Recognition of Gar1 by a nanobody

The site on Gar1, an H/ACA RNA-protein complex protein from Cuniculiplasma, posed a problem of mixed chemistry. Its strands presented tyrosine and histidine rings, each able to pack and to hydrogen bond, among nonpolar side chains, while nearby loops carried charges of both signs. A binder had to cover nonpolar surface without leaving buried polar groups unpaired. All structures and binding effects here were predicted by computation, not measured experimentally.

Target sequence: MQISLPIYHDLGNEFVVLNVSEDLINRAVFDNKGNKVGRIVRIIGPISEPMGVVVLSKKFDSEDRRVFVKN

Starting nanobody: QVQLQESGGGSVQAGGSLRLSCVASGSTSNIVAMDWYRQAPGKQRELVAGILRGGGALYGDFVKGRFTISRDNAKNTVYLQMDSLKPEDTAVYYCAAFVLPAGSPPPNYWGHGTQVTVSS

The two are predicted to dock like this:
Amino acid sequence: MQISLPIYHDLGNEFVVLNVSEDLINRAVFDNKGNKVGRIVRIIGPISEPMGVVVLSKKFDSEDRRVFVKN
Amino acid sequence: QVQLQESGGGSVQAGGSLRLSCVASGSTSNIVAMDWYRQAPGKQRELVAGILRGGGALYGDFVKGRFTISRDNAKNTVYLQMDSLKPEDTAVYYCAAFVLPAGSPPPNYWGHGTQVTVSS
Repeated sequence: MQISLPIYHDLGNEFVVLNVSEDLINRAVFDNKGNKVGRIVRIIGPISEPMGVVVLSKKFDSEDRRVFVKN
Repeated sequence: QVQLQESGGGSVQAGGSLRLSCVASGSTSNIVAMDWYRQAPGKQRELVAGILRGGGALYGDFVKGRFTISRDNAKNTVYLQMDSLKPEDTAVYYCAAFVLPAGSPPPNYWGHGTQVTVSS
């Protein structure tokens, strides 16, 4: 089962993603082809609307608009 | 299906303040975030601030506490309060909306922009 995380902002070496919870911190994220592209390093924003910060391990085309967390 | 209209731009001396407004209309129920971007001549468009429907905010690094984004959900309006303005803040400021599900390059909808000019 995969969790889809919409990309809200591309900040160069980091993405801000939505649809996260605190239990996703430190999880690897993947592109739609299953390649690892980064990791969720912190959760920001209010508790009711958390956002995740993803640090990229390789260049990623933000026009895919999503990254994924594998089960 | 979302229309965005900016207002509040203009000319101001360095150190001054401006407040931008952006009204969203049309199919606004799917808007999850509204943003301000800016673009100076010869530069790439850059994020100034974004605000989620529930009020969570994100700012570009250059803002450094000088700008505040806020929203009035009843009016489908977001505001950008810009204080301590500098000449390098001179740009066209664009309102943008992020709608889910995303399928195209973000943001999904753009306003026409409002000019901000800061003279030294």

Numbering is sequential along each chain rather than by an antibody scheme, and residues belong to the nanobody unless assigned to Gar1 or the target. At the start, CDR1 and the framework met target Tyr8 and His9, the CDR2 backbone hydrogen bonded to target Tyr8 and Glu49, and CDR3 covered target Pro6, Ile7, Tyr8 and Arg65. Each mutant was made from, and compared with, the best design so far, called the current lead.

(1) The first mutant combined Leu52Pro, Arg53Leu and Pro105Phe. In CDR2, Leu52 had rested against target Tyr8, Glu49 and Met51, and Arg53 had grazed that glutamate; Pro105 in CDR3 had brushed target Arg65. The combination was predicted to be damaging and was dropped. No reliable bound arrangement emerged, but proline, which has a shorter reach than leucine and no backbone NH, may have disturbed CDR2.

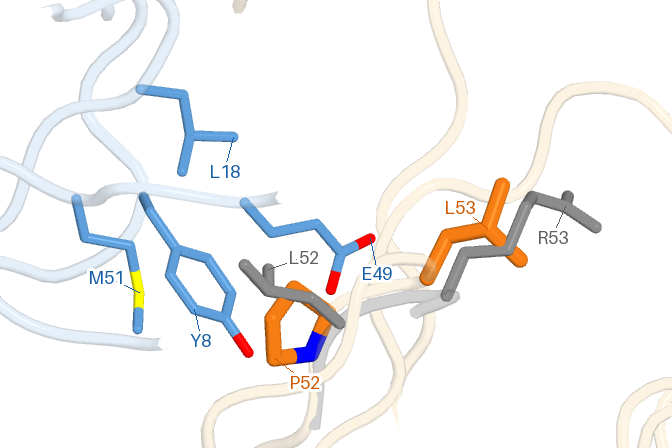
Leu52Pro and Arg53Leu overlaid on the earlier pose near target Tyr8, Leu18, Glu49 and Met51, with old side chains gray, new ones orange and target residues blue. Each close-up shows one of several predicted models, with close polar atoms joined by dashes; the text goes by what most predictions agree on, which may be fewer bonds.

(2) Arg53Asn in CDR2 came with Ala102Pro and Pro107Lys in CDR3. Arg53 had grazed target Glu49, Ala102 had lain against target Arg65, and Pro107 had made no lasting contact. Predicted to bind far better, this mutant became the current lead. The new residues touched Gar1 lightly at most, but Asp35 gained contact with target His9, Pro105 with target Asp64, and Pro106 with target Pro6. A reshaped CDR3 could explain the gain, although no mutation was isolated.

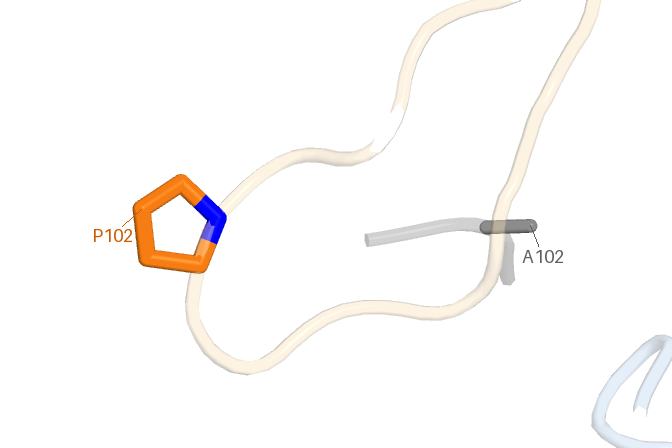
Ala102Pro, with the old binder overlaid on the new pose and no target residue near enough to draw.

(3) Asp35Phe and Pro105Asn followed. Asp35 in CDR1 had hydrogen bonded to target Tyr8 and lain against both it and target His9, while Pro105 had met target Asp64. The pair was predicted to be severely damaging. No dependable complex was obtained; phenylalanine could not supply the hydrogen bond and may have crowded the two rings.

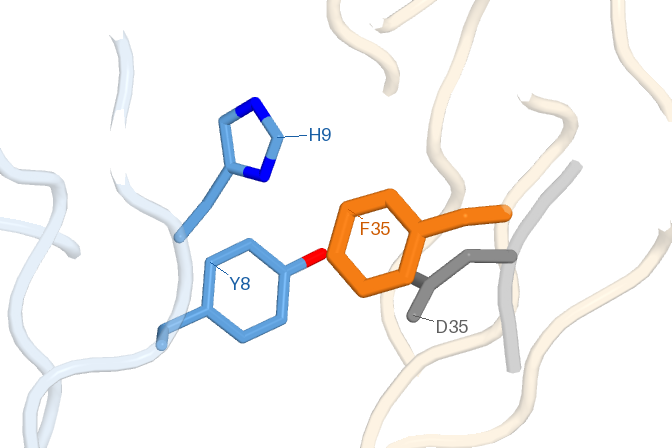
Asp35Phe beside target Tyr8 and His9.

(4) Asp35Trp replaced the same partner of target Tyr8 and His9, and Gly55Tyr altered a CDR2 residue whose backbone had bonded to target Glu49. This mutant was predicted to bind much worse, and its placement was uncertain. Both mutations put large rings where small residues had made hydrogen bonds, so either could have been responsible.

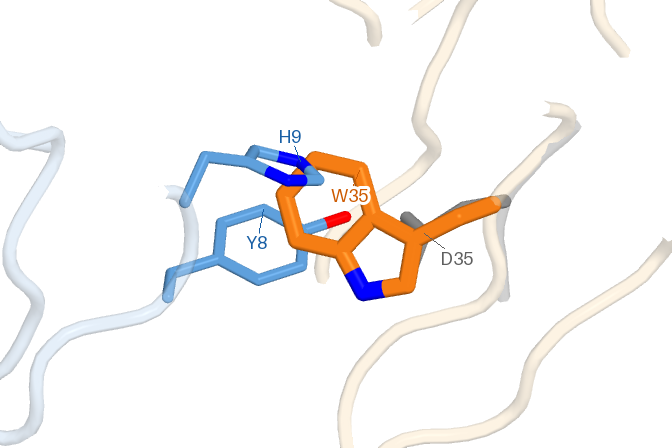
Asp35Trp overlaid on the earlier pose, with target Tyr8 and His9.

(5) Gly56Ala was paired with Leu100Ile. The backbone of Gly56 in CDR2 had bonded to target Glu49, and Leu100 in CDR3 had covered target Pro6. The mutations were predicted to be advantageous, and both entered the current lead. Ala56 kept the bond and added packing against target Pro46 and Glu49, Ile100 stayed on target Pro6, and Leu52 reached target Leu18. The added methyl group plausibly filled a small gap, though the isoleucine may have contributed.

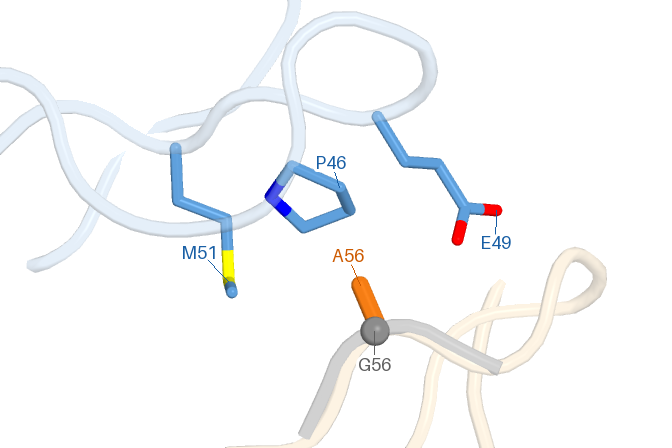
Gly56Ala among target Pro46, Glu49 and Met51.

(6) Asn53Arg restored the original residue at the fringe of target Glu49, while Pro106Glu replaced a CDR3 ring seated against target Pro6, Arg65 and Arg66. Binding was predicted to be far worse. Glu106 formed a salt bridge with target Arg66 but gave up its other partners. Phe98 and Asn108 also lost their hold on target Arg65, and Pro105 left target Asp64. One ion pair apparently could not repay the wider loss of CDR3 contact.

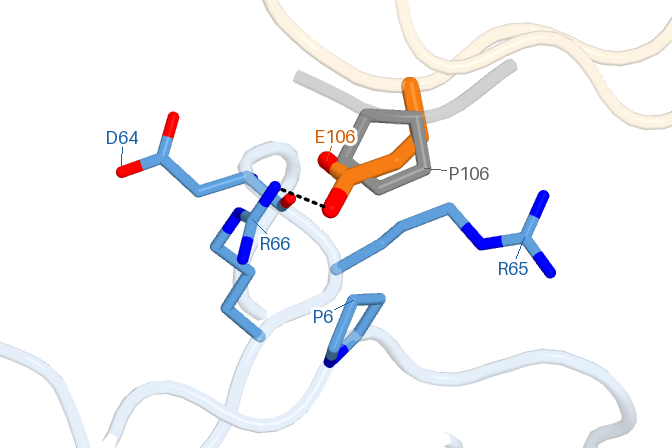
Pro106Glu with target Pro6, Asp64, Arg65 and Arg66.

(7) Phe98Lys and Lys107Glu both lay in CDR3. Phe98 had spanned target Ile7, Tyr8, Leu18 and Arg65, whereas Lys107 had only skimmed that arginine. Together they were predicted to be highly damaging. Lys98 touched only target Tyr8, Glu107 remained marginal, and Asn108 lost its bond to target Arg65, although the Ile51 backbone gained one to target Tyr8. A flexible, charged chain was probably a poor substitute for a ring on this largely nonpolar patch.

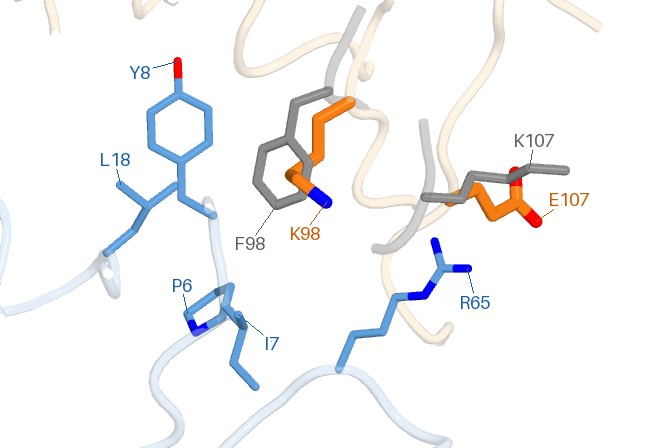
Phe98Lys and Lys107Glu with target Pro6, Ile7, Tyr8, Leu18 and Arg65.

(8) This mutant carried Leu52Phe, Gly54Ser and Val99Ala. Leu52 had nestled among target Tyr8, Leu18, Glu49 and Met51, the Gly54 backbone had bonded to that glutamate, and Val99 in CDR3 had lacked a consistent partner. The mutant was predicted to bind much worse. Phe52 kept the same neighbours and Ser54 bonded to target Glu49, but the backbone bonds from Gly55 and Ala56 disappeared. Extra bulk or the loss of glycine's flexibility may have distorted the CDR2 turn.

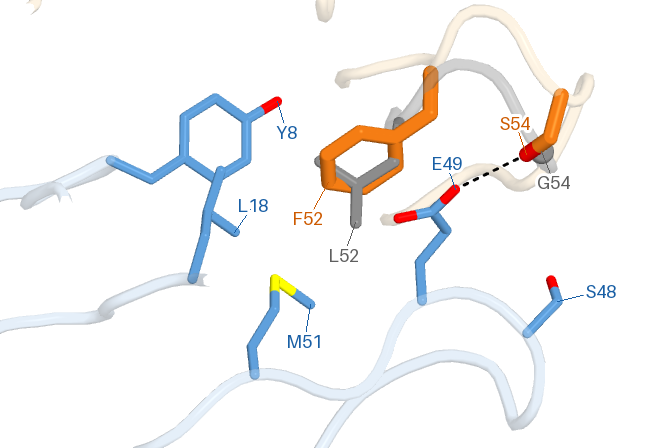
Leu52Phe and Gly54Ser with target Tyr8, Leu18, Ser48, Glu49 and Met51.

(9) Leu52Gln changed the leucine within that same cluster, and Ile100Trp changed the residue covering target Pro6. The predicted effect was strongly damaging. Gln52 bonded to the backbone of target Glu49 but abandoned target Tyr8, Leu18 and Met51. Trp100 touched target Pro6 and Asn19, while Phe98 parted from target Arg65. Lost nonpolar packing likely outweighed the new contacts.

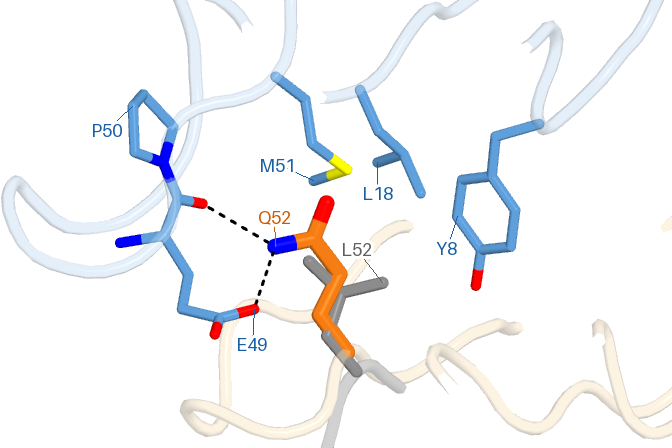
Leu52Gln with target Tyr8, Leu18, Glu49, Pro50 and Met51.

(10) Leu58Glu, Ile100Tyr and Ser104Trp were introduced together. Leu58 in CDR2 had leaned on target His9 and Val16, Ile100 had covered target Pro6, and Ser104 in CDR3 had brushed target Arg66. Far worse binding was predicted. Glu58 shifted to target Ile44 and Met51, and the new rings found no additional partners. Target His9 lost framework Tyr37 and bonded to Asp35 instead. Placing a carboxylate on nonpolar surface was a likely cost.

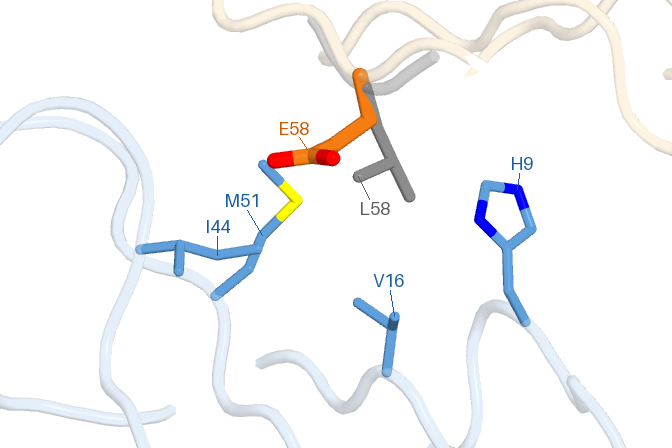
Leu58Glu with target His9, Val16, Ile44 and Met51.

(11) Val32Ala in CDR1 accompanied Asn53Lys in CDR2; the old residues had lightly touched target Leu18 and Glu49, respectively. The pair was predicted to be tolerated, with essentially no change, and the current lead was retained. Ala32 had no regular contact, Lys53 only grazed the glutamate, and Phe98 gained target Pro6. Both positions seemed too peripheral for these substitutions to matter.

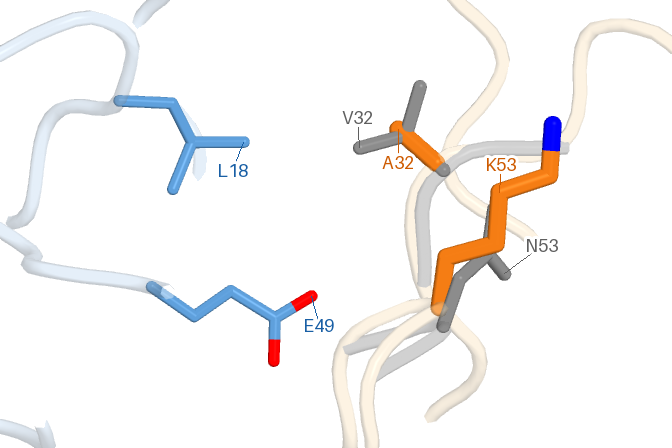
Asn53Lys and Val32Ala with target Leu18 and Glu49.

(12) Next came Ala33Gly and Asn53Pro. Ala33 in CDR1 had pressed against target Tyr8, and Asn53 had sat at the edge of target Glu49. The mutant was predicted to bind better and took over as the current lead. Both new residues made only glancing contact, but the Ile51 backbone gained a bond to target Tyr8, while Pro106 left target Pro6. Proline may have steadied CDR2, or glycine made room for the tyrosine; the two effects were not separated.

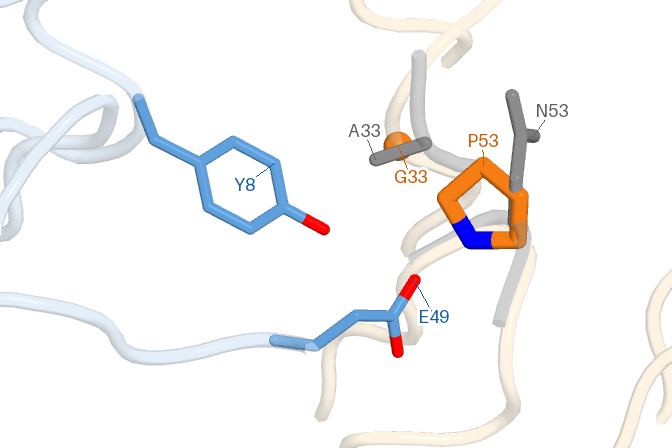
Ala33Gly and Asn53Pro with target Tyr8 and Glu49.

(13) Ile51Val, Gly55Ala and Leu58Glu all fell in CDR2. The backbones of Ile51 and Gly55 had bonded to target Tyr8 and Glu49, respectively, and Leu58 had contacted target Tyr8, His9, Val16 and Met51. The set was predicted to be very damaging and yielded no trustworthy pose. Glutamate at position 58 was again a suspect, though a methyl group at 55 might also have strained the turn.

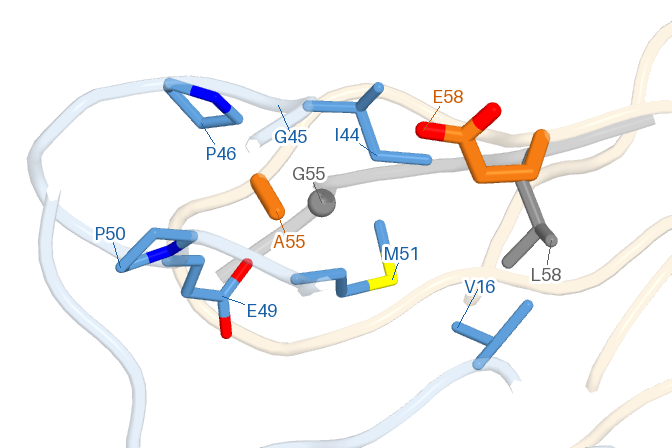
Leu58Glu and Gly55Ala overlaid on the earlier pose, near target residues including Val16, Ile44, Glu49 and Met51.

(14) Met34Leu and Asp35Leu altered neighbours in CDR1. Met34 had scarcely reached target Tyr8, whereas Asp35 had bonded to it and also touched target His9. This mutant was predicted to bind far worse, with no well-defined complex. Leucine is close to aspartate in shape, which suggested that position 35 needed polarity as well as modest size.

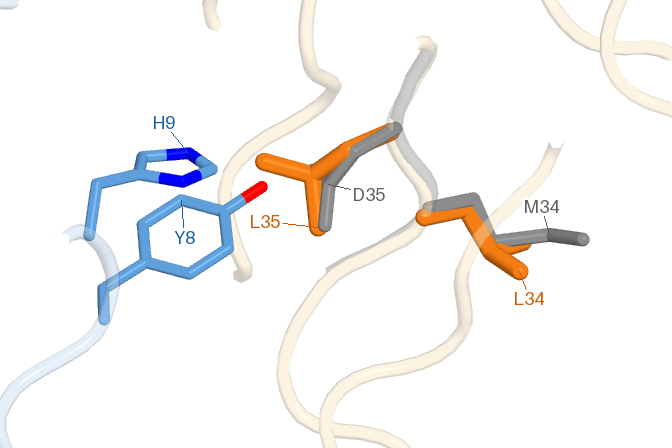
Asp35Leu and Met34Leu overlaid on the earlier pose, with target Tyr8 and His9.

(15) Ala56Asn was combined with Ile100Lys and Asn108Asp. Ala56 had fitted against target Pro46 and Glu49, Ile100 had covered target Pro6, and Asn108 in CDR3 had bonded to target Arg65. The three were predicted to be severely damaging. Without a reliable pose the cause remained unclear, although two nonpolar contact residues had become polar or charged.

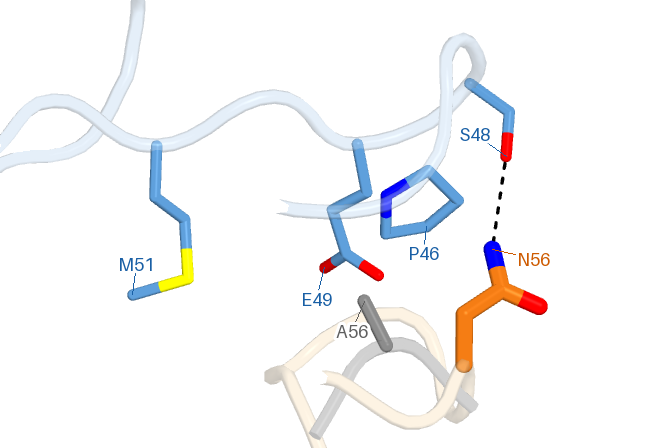
Ala56Asn with target Pro46, Ser48, Glu49 and Met51.

(16) Ala56Met, Phe98Tyr and Ser104Tyr each enlarged a side chain. Ala56 had adjoined target Pro46 and Glu49, Phe98 had spanned target Ile7, Tyr8, Leu18 and Arg65, and Ser104 had skimmed target Arg66. Worse binding was predicted. Met56 extended to target Ile44, Gly45 and Met51, Tyr98 bonded to the backbone of target Ile7 but left target Leu18, and Tyr104 stayed marginal. Tyr37 lost both its bond and its packing with target His9, so the added bulk may have shifted the nanobody on the site.

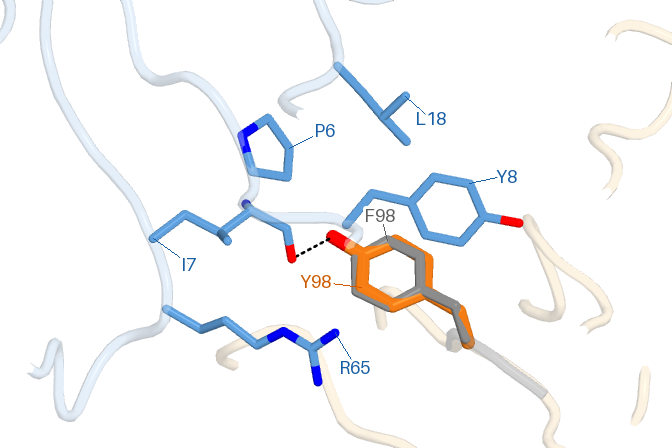
Phe98Tyr with target Pro6, Ile7, Tyr8, Leu18 and Arg65.

The best design overall was mutant 12, which differed from the start by Ala33Gly, Arg53Pro, Gly56Ala, Leu100Ile, Ala102Pro and Pro107Lys. It was predicted to bind far better than the starting nanobody, through a confidently modelled interface.

Final sequence: QVQLQESGGGSVQAGGSLRLSCVASGSTSNIVGMDWYRQAPGKQRELVAGILPGGAALYGDFVKGRFTISRDNAKNTVYLQMDSLKPEDTAVYYCAAFVIPPGSPPKNYWGHGTQVTVSS

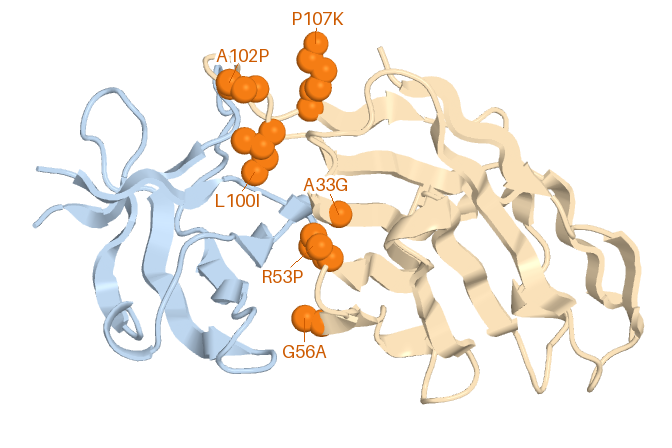
The whole final complex, with Gar1 pale blue, the nanobody pale orange and side chains that differ from the start as orange spheres.

Because mutations always came in groups, preferences at single positions remained inferences. The predictions favored polar partners for target Tyr8 and His9, supplied by Asp35, Tyr37 and the Ile51 backbone, surrounded by nonpolar Leu47, Leu52, Leu58 and Phe98. They favored a compact turn of Gly54, Gly55 and Ala56 offering its backbone to target Glu49. In CDR3 they favored aliphatic Ile100 on target Pro6, with Pro105, Pro106 and Asn108 along the target's charged stretch from Asp64 to Arg66. Position 53 accepted varied side chains.

The predictions disfavored hydrophobic replacements for Asp35, exchanging Leu52 for proline, phenylalanine or glutamine, charges at positions 58, 98, 100 and 106, and further bulk in the CDR2 turn. A new salt bridge or hydrogen bond brought no predicted gain when it came at the expense of established packing.